# Side-chain swaps in a minibinder against a GAF domain-containing protein

The target is a GAF domain-containing protein from Sphingomonadales.

Target sequence: MLPLLGAEMRDELSSESAALGDEPAIRAILEEVCRVTGMGFAAMARVTEERWIACQVVDRIEFGMNPGDELDINTTICNDIRQSGQAVVIDDVRGHADWRTHPVPMLYGFESYASFPIFLEDGRFFGTLCAIDPRPHSVAVAAVVEAMERMARQLSALLGSKVAIHG

Starting binder: EKIEKIEKIEKDNIYILRITIKDEDGDDVEAEAIIPKDDSDAERKIDNIFDFLSKYGKNNPDFARLLLTRIAKRYLQ

Predicted structure:
């Protein structure tokens, strides 16, 4: 069972976030994340000071998340990314000196994690491009990091296009 | 439902994380998970989990139950 915030908490921001992610090109980028990392879950999420909201997901591990679903922001590594502006990449939680005793990987059931900030074209932080898997993966390597950074920039460009269309 | 209490309990060979939840009928229900001390990380794990639930879990018993289930699964024989 995934610790999602309840569906009764859905509001306009949740709906807007799901609408932003409802785009074939965004789904295609998340499929590519899974291919490049070898991981079975990828998501684009809006992350604010108070909220973590899925915009789009690819879920091959039965994580159980859909667009518009929310996580408690305080249970997410993405909140740390929002504050630092820096990606977090973990090849193997059980082999990591700090992460192997941290409750978050255990709570969500992942042993590998990769998450990269998405900055809008004007420099504002939007959220994260992230991937997880219950098995270790070699994702802290230059080729994967560069691909994830490129895909985060592609998402930024797509978000700018959608805002311009609505605006 | 709401978590009334979260406890760390040390015994000779194990740590116990116990949560007390007041259910919809107002009755107290306990759930526990055990971390054996033969895991060299046991003390740090129980401390980190206790702190995490104390900060973020009290109004979310499904969240706490999931974490206890994950602990139990990790130490299955």
């Amino acid at each position: 069972m995934l610790p999602l915030l309840g569906a009764e908490m859905r509001d306009e921001l949740s709906s807007e976030s799901a609408a932003l992610g409802d785009e074939p090109a965004i789904r295609a980028i998340l499929e590519e994340v899974c291919r490049v990392t070898g991981m079975g879950f990828a998501a684009m999420a809006r992350v604010t000071e108070e909220r973590w909201i899925a915009c789009q997901v690819v879920d091959r591990i039965e994580f159980g998340m859909n667009p518009g679903d929310e996580l408690d922001i305080n249970t997410t590594i993405c909140n740390d990314i929002r504050q630092s502006g820096q990606a977090v990449v973990i090849d193997d939680v059980r082999g990591h000196a700090d992460w192997r005793t941290h409750p978050v990987p255990m709570l969500y059931g992942f042993e590998s994690y990769a998450s990269f900030p998405i900055f809008l074209e004007d420099g504002r932080f939007f959220g994260t491009l992230c991937a997880i898997d219950p098995r270790p993966h070699s994702v802290a390597v230059a080729a994967v990091v560069e691909a994830m950074e490129r895909m985060a920039r592609q998402l930024s460009a797509l978000l700018g296009s959608k805002v311009a269309i609505h605006g | 439902e709401k978590i009334e209490k979260i406890e760390k309990i040390e015994k000779d060979n194990i740590y116990i994380l116990r949560i007390t939840i007041k259910d919809e009928d107002g009755d107290d229900v306990e759930a526990e998970a055990i971390i054996p001390k033969d895991d060299s990380d046991a003390e740090r794990k129980i401390d980190n989990i206790f702190d995490f639930l104390s900060k973020y879990g009290k109004n979310n018993p499904d969240f706490a139950r999931l974490l206890l289930t994950r602990i139990a699964k990790r130490y299955l024989q």

All structures and effects on binding described here come from prediction rather than laboratory measurement.

1. The first mutant is R44I+Y56W. In the binder's first helix, Arg44 touches target Thr101 and lies near the like-charged Arg100, while Tyr56 touches target Asn74. Predicted binding falls far below that of the starting design, which remains the current lead. No reliable pose emerges, so contacts cannot explain the loss.

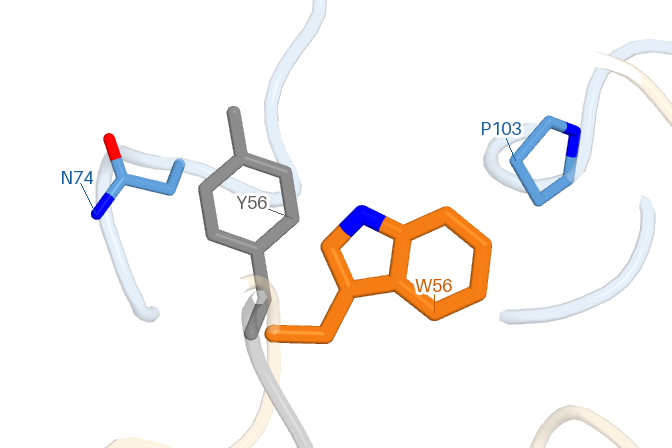
Y56W beside target Asn74 and Pro103, with the old side chain gray, the new one orange and target residues blue. Only one of the repeated predictions is pictured each time, with dashes for its possible hydrogen bonds; the text goes by what most predictions agree on, which may be fewer bonds.

2. K45I+Y56L replaces Lys45, which rests against target Thr101, and Tyr56, which meets Asn74. Predicted affinity rises, and this mutant becomes the current lead. Ile45 still touches Thr101, Leu56 adds Thr75, and binder Asn48 and Ile49 now reach Pro103. Closer nonpolar packing may be responsible, though neither swap can be credited alone.

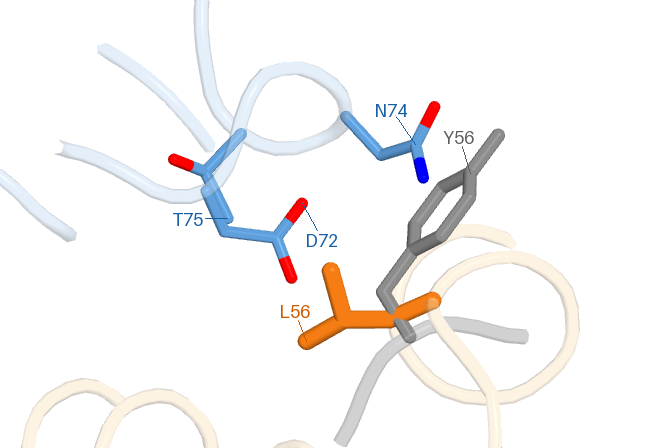
Y56L with target Asp72, Asn74 and Thr75.

3. R44E+F63A alters both helices. In the current lead, Arg44 bonds with target Ala97, Asp98 and Thr101 but remains near Arg100; Phe63, in the second helix, touches target Pro3, Leu71, Asp72, Thr75, Leu107 and Tyr108. The modelled interaction becomes stronger, and both swaps are carried forward. Glu44 keeps a hydrogen bond to Thr101, while Ala63 touches only Pro3. Relief of crowding or repulsion is possible, but the reduced contacts do not themselves explain the gain.

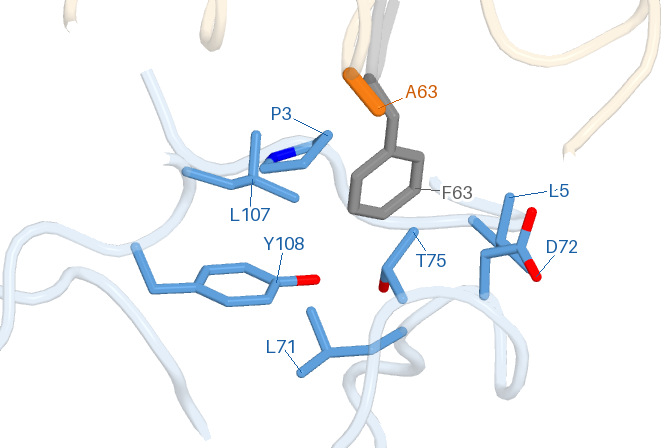
F63A with target Pro3, Leu71, Asp72, Thr75, Leu107 and Tyr108.

4. In N48Q+R74T, the outgoing Asn48 hydrogen-bonds to both the backbone and side chain of target Thr101, and Arg74 touches Met106. The mutant shows a loss in predicted affinity. Gln48 gives up the backbone bond, and Thr74 makes no lasting contact. The longer amide probably fits Thr101 less well, although either swap could contribute.

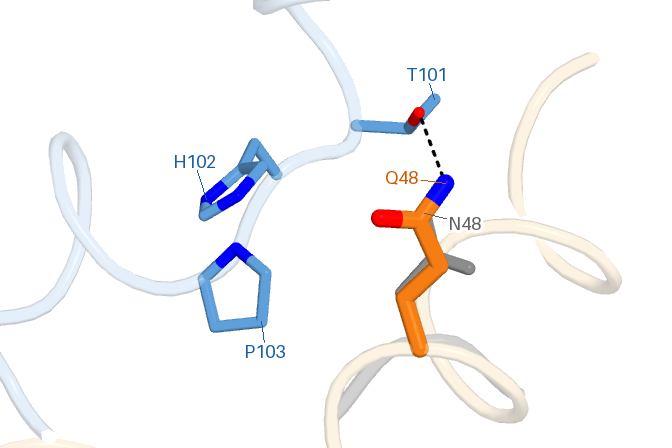
N48Q with target Thr101, His102 and Pro103.

5. D41S+E44G removes two first-helix acids: Asp41 forms a salt bridge with target Arg100, and Glu44 hydrogen-bonds to Thr101. Binding is predicted to be weaker than in the current lead. Ser41 and Gly44 only graze the target. The lost salt bridge is a likely cost, and glycine may also loosen the helix.

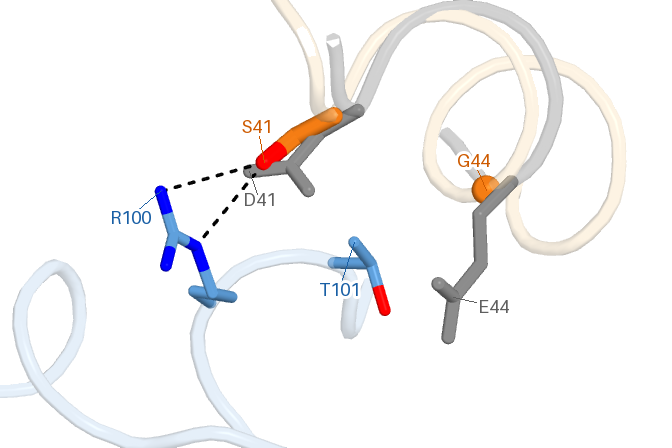
D41S+E44G with target Arg100 and Thr101.

6. D41E+L67Y lengthens the partner of target Arg100 and replaces Leu67, which lies against target Met106 and Leu107. Computed affinity drops sharply. Tyr67 adds contact with Pro103, but Glu41 forms no salt bridge, and binder Glu44 and Asn48 each lose a hydrogen bond to Thr101. The larger side chains may push the first helix out of position.

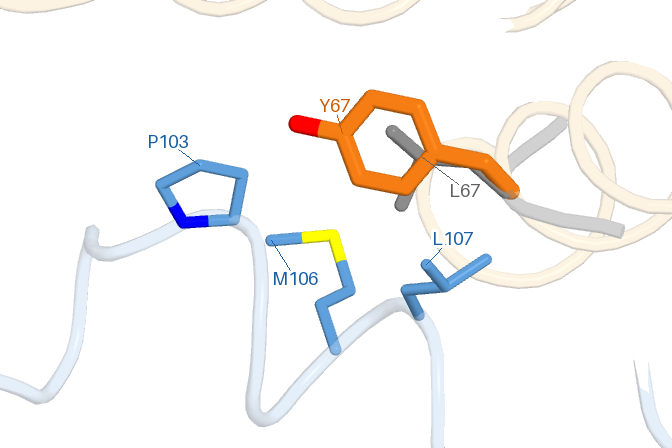
L67Y with target Pro103, Met106 and Leu107.

7. N13D+I49Y changes Asn13, a loop residue with no persistent target contact, and Ile49, which touches target Pro103 and Met106. The predicted interaction is neither appreciably stronger nor weaker, so the current lead stays. Asp13 remains unengaged and Tyr49 keeps the same partners, suggesting that position 49 has room for a ring.

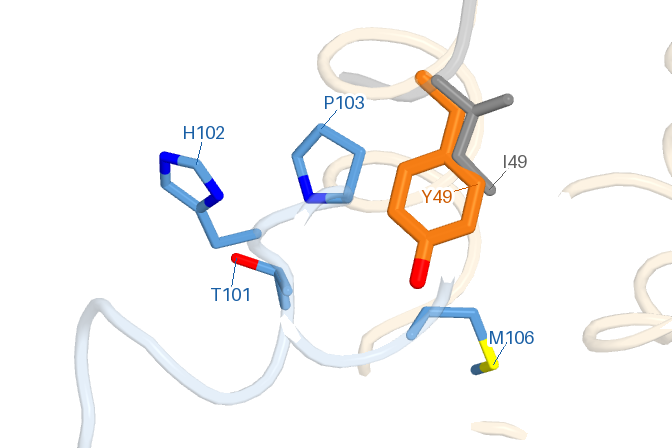
I49Y with target Thr101, His102, Pro103 and Met106.

8. I49L+L56Y exchanges Ile49, against target Pro103 and Met106, and Leu56, against Asn74 and Thr75. Predicted affinity is about level with the current lead. Leu49 preserves its contacts, while Tyr56 loses Thr75 and binder Asn60 loses a hydrogen bond to target Asp72. Neither lost contact appears essential, so Leu56 may not account for the gain in mutant 2.

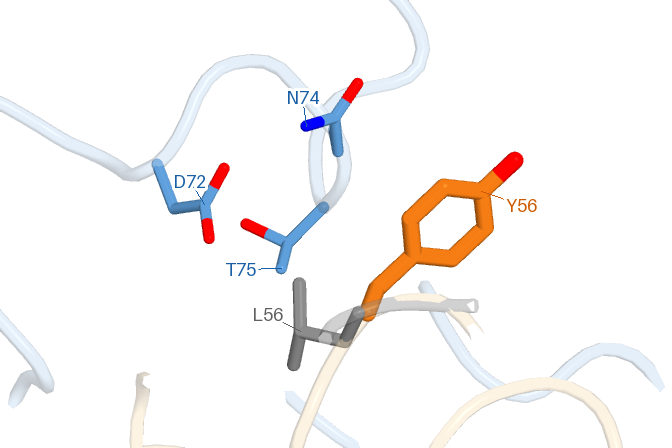
L56Y with target Asp72, Asn74 and Thr75.

9. In D62M+Q77R, the outgoing Asp62 touches target Pro3 from the second helix, while the terminal Gln77 has no regular partner. Modelled binding roughly matches the current lead. Met62 also touches Pro3, and Arg77 stays free. The contact with proline apparently does not depend on an acidic side chain.

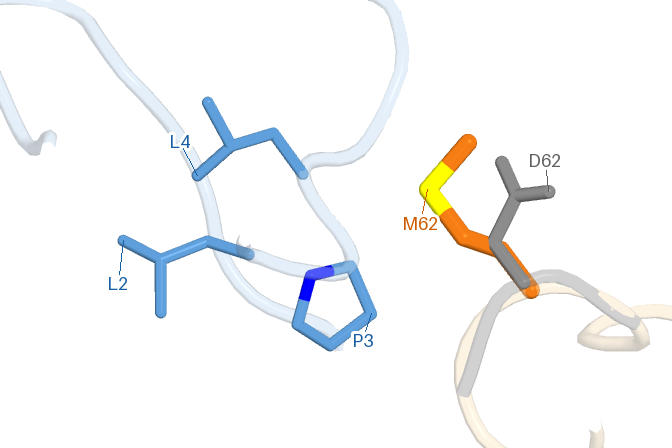
D62M with target Leu2, Pro3 and Leu4.

10. E1M+L66T replaces Glu1, which does not engage the target, and Leu66, which touches target Pro3 and Leu107. Predicted affinity stays about where it was. Met1 of the binder is likewise unengaged. Thr66 keeps Leu107, but positions 62, 63 and 66 all release Pro3, suggesting that this packing contributes little.

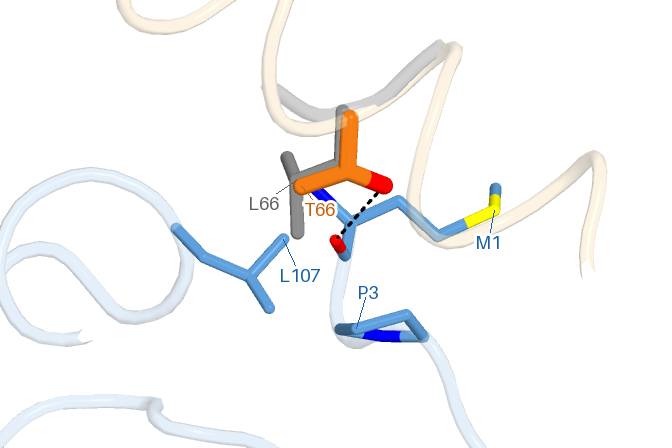
L66T with target Met1, Pro3 and Leu107.

11. F52H+L66Y changes Leu66 and the first-helix Phe52, whose ring nestles among target Thr75, Pro103, Val104 and Leu107. The computed interaction becomes weaker. His52 retains only Pro103, while Tyr66 adds target Met1. A smaller, more polar ring probably fills this largely hydrophobic patch poorly, though the tyrosine may share the blame.

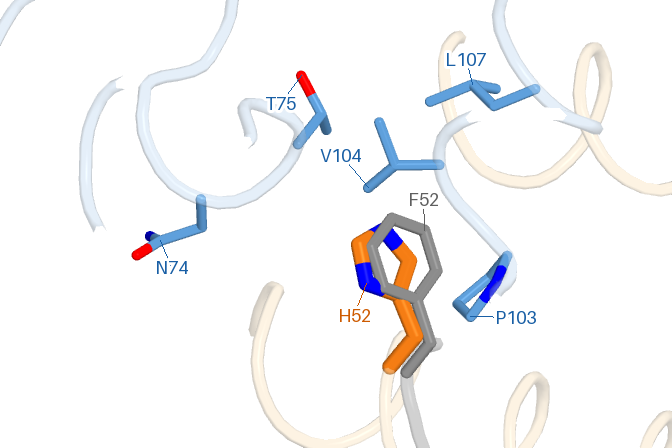
F52H with target Asn74, Thr75, Pro103, Val104 and Leu107.

12. L67Y+R70K replaces two second-helix residues that touch target Met106 and Leu107; Arg70 also hydrogen-bonds to the backbone of Leu107 and Tyr108. The mutant shows a large loss in predicted affinity. Tyr67 shifts toward Pro3 and Thr75, Lys70 makes neither hydrogen bond, and the first helix loses contacts with Pro103 and Asn74. Together with mutant 6, this suggests that tyrosine at 67 disturbs the seating of the binder.

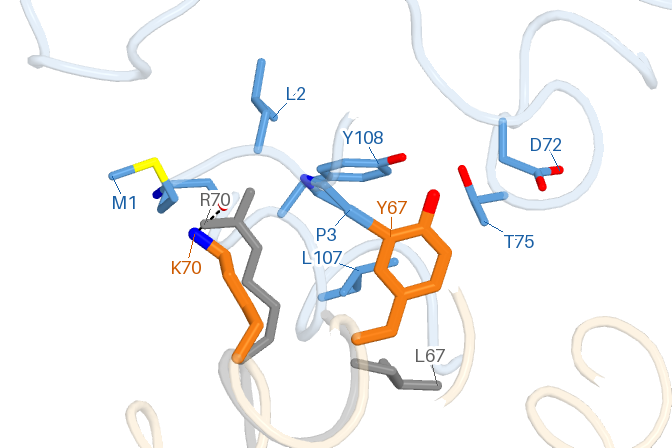
L67Y+R70K, with the old binder laid onto the new pose, beside target Pro3, Thr75, Leu107 and Tyr108.

13. E44K+Q77A reverses the charge of Glu44, which hydrogen-bonds to target Thr101, and shortens the unengaged Gln77. Predicted binding is on a par with the current lead. Lys44 touches Thr101 without the bond, and Ala77 stays free. This tolerance argues against charge at 44 as the explanation for mutant 3.

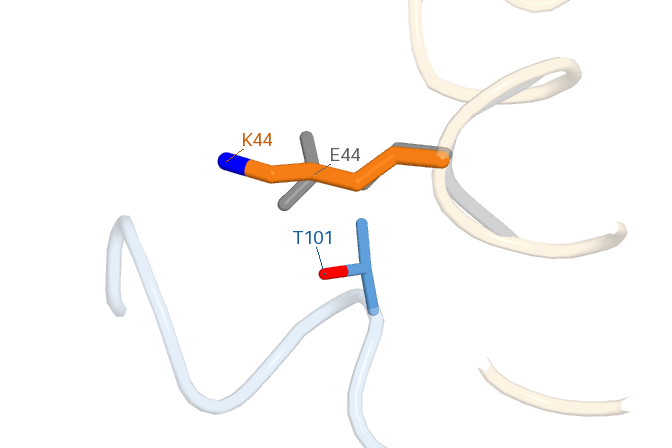
E44K with target Thr101.

14. N48S+R70L replaces the residues that hydrogen-bond to the target backbone, Asn48 at Thr101 and Arg70 at Leu107 and Tyr108. Modelled affinity falls. Ser48 scarcely reaches the target, while Leu70 lies against Met106 and Leu107 but cannot donate side-chain hydrogen bonds. Nonpolar contact seems unable to make up for the missing bonds.

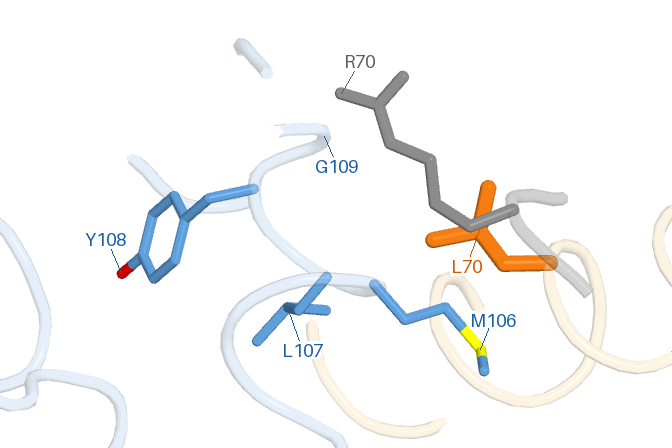
R70L with target Met106, Leu107, Tyr108 and Gly109.

15. N48W+D62Y puts rings in place of Asn48, bonded to target Thr101, and Asp62, beside Pro3. The interaction is predicted to be weaker than in the current lead. Trp48 spreads over Thr101, His102 and Pro103 without hydrogen bonding, and Tyr62 adds target Met1 and Leu2. As in mutants 4 and 14, the loss of Asn48's bonding geometry is a plausible cause.

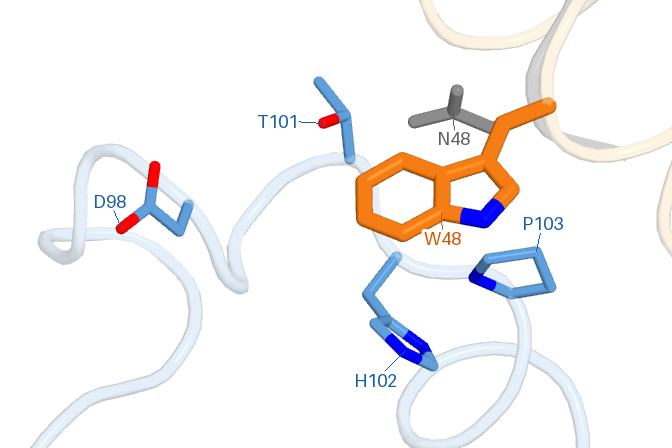
N48W with target Asp98, Thr101, His102 and Pro103.

16. A63Q+L66Y enlarges Ala63, which touches target Pro3, and Leu66, which touches Pro3 and Leu107. The mutant loses predicted affinity. Gln63 gains no partner, Tyr66 adds target Met1 and Leu2, and binder Arg70 trades its backbone bond at Leu107 for one at Met106. Extra bulk may displace the second helix.

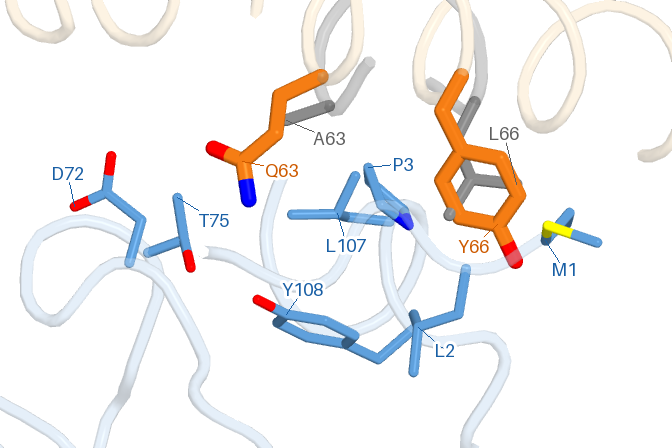
A63Q+L66Y with target Met1, Leu2, Pro3, Thr75 and Leu107.

17. E44L+I49V replaces Glu44, bonded to target Thr101, and Ile49, against Pro103 and Met106. Computed binding is about equal to that of the current lead. Leu44 still touches Thr101, while Val49 merely brushes Pro103. Binder Ile45 now reaches Met106, which may compensate for the shorter valine.

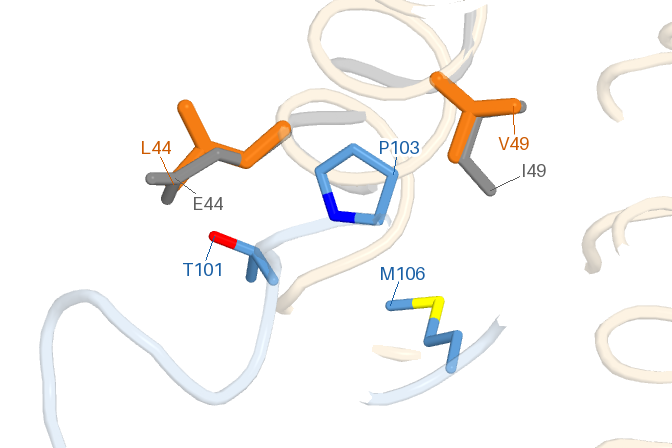
E44L+I49V with target Thr101, Pro103 and Met106.

The best design overall is mutant 3, which carries R44E+K45I+Y56L+F63A. It is predicted to bind better than the starting design, and its interface is modelled with confidence.

Final binder: EKIEKIEKIEKDNIYILRITIKDEDGDDVEAEAIIPKDDSDAEEIIDNIFDFLSKLGKNNPDAARLLLTRIAKRYLQ

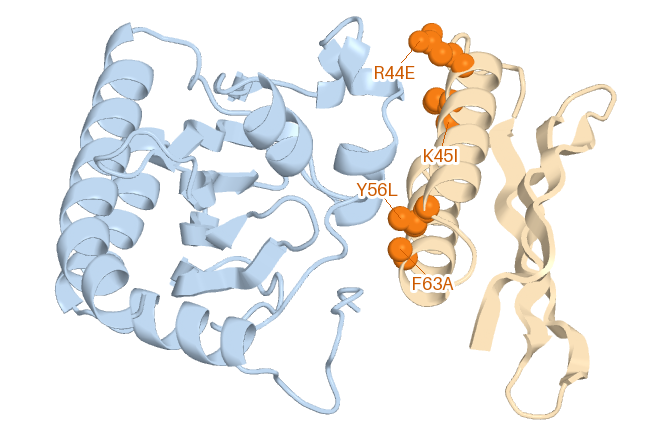
The final complex, with the target pale blue, the binder pale orange and side chains that differ from the start as orange spheres.

The predictions favor a binder that covers the target's hydrophobic Pro103, Val104, Met106 and Leu107 and places precisely sized polar groups on either side. Phe52 and Leu67 supply the nonpolar center. Asp41 pairs with target Arg100, the short amide of Asn48 bonds to Thr101, and the guanidinium of Arg70 reaches the backbone of Leu107 and Tyr108. Because swaps came in pairs, these individual roles remain inferences.

Ile45 and a small residue at 63 accompany the predicted gains. Elsewhere the binder has latitude: position 44 accepts Glu, Lys or Leu, position 49 takes several hydrophobic sizes, and position 56 takes Leu or Tyr. The predictions disfavor tyrosine at 66 and especially 67, a polar ring at 52, and replacements for Asp41, Asn48 or Arg70, even chemically similar ones. Added contact with the target's N-terminal residues brings no predicted benefit in these mutants.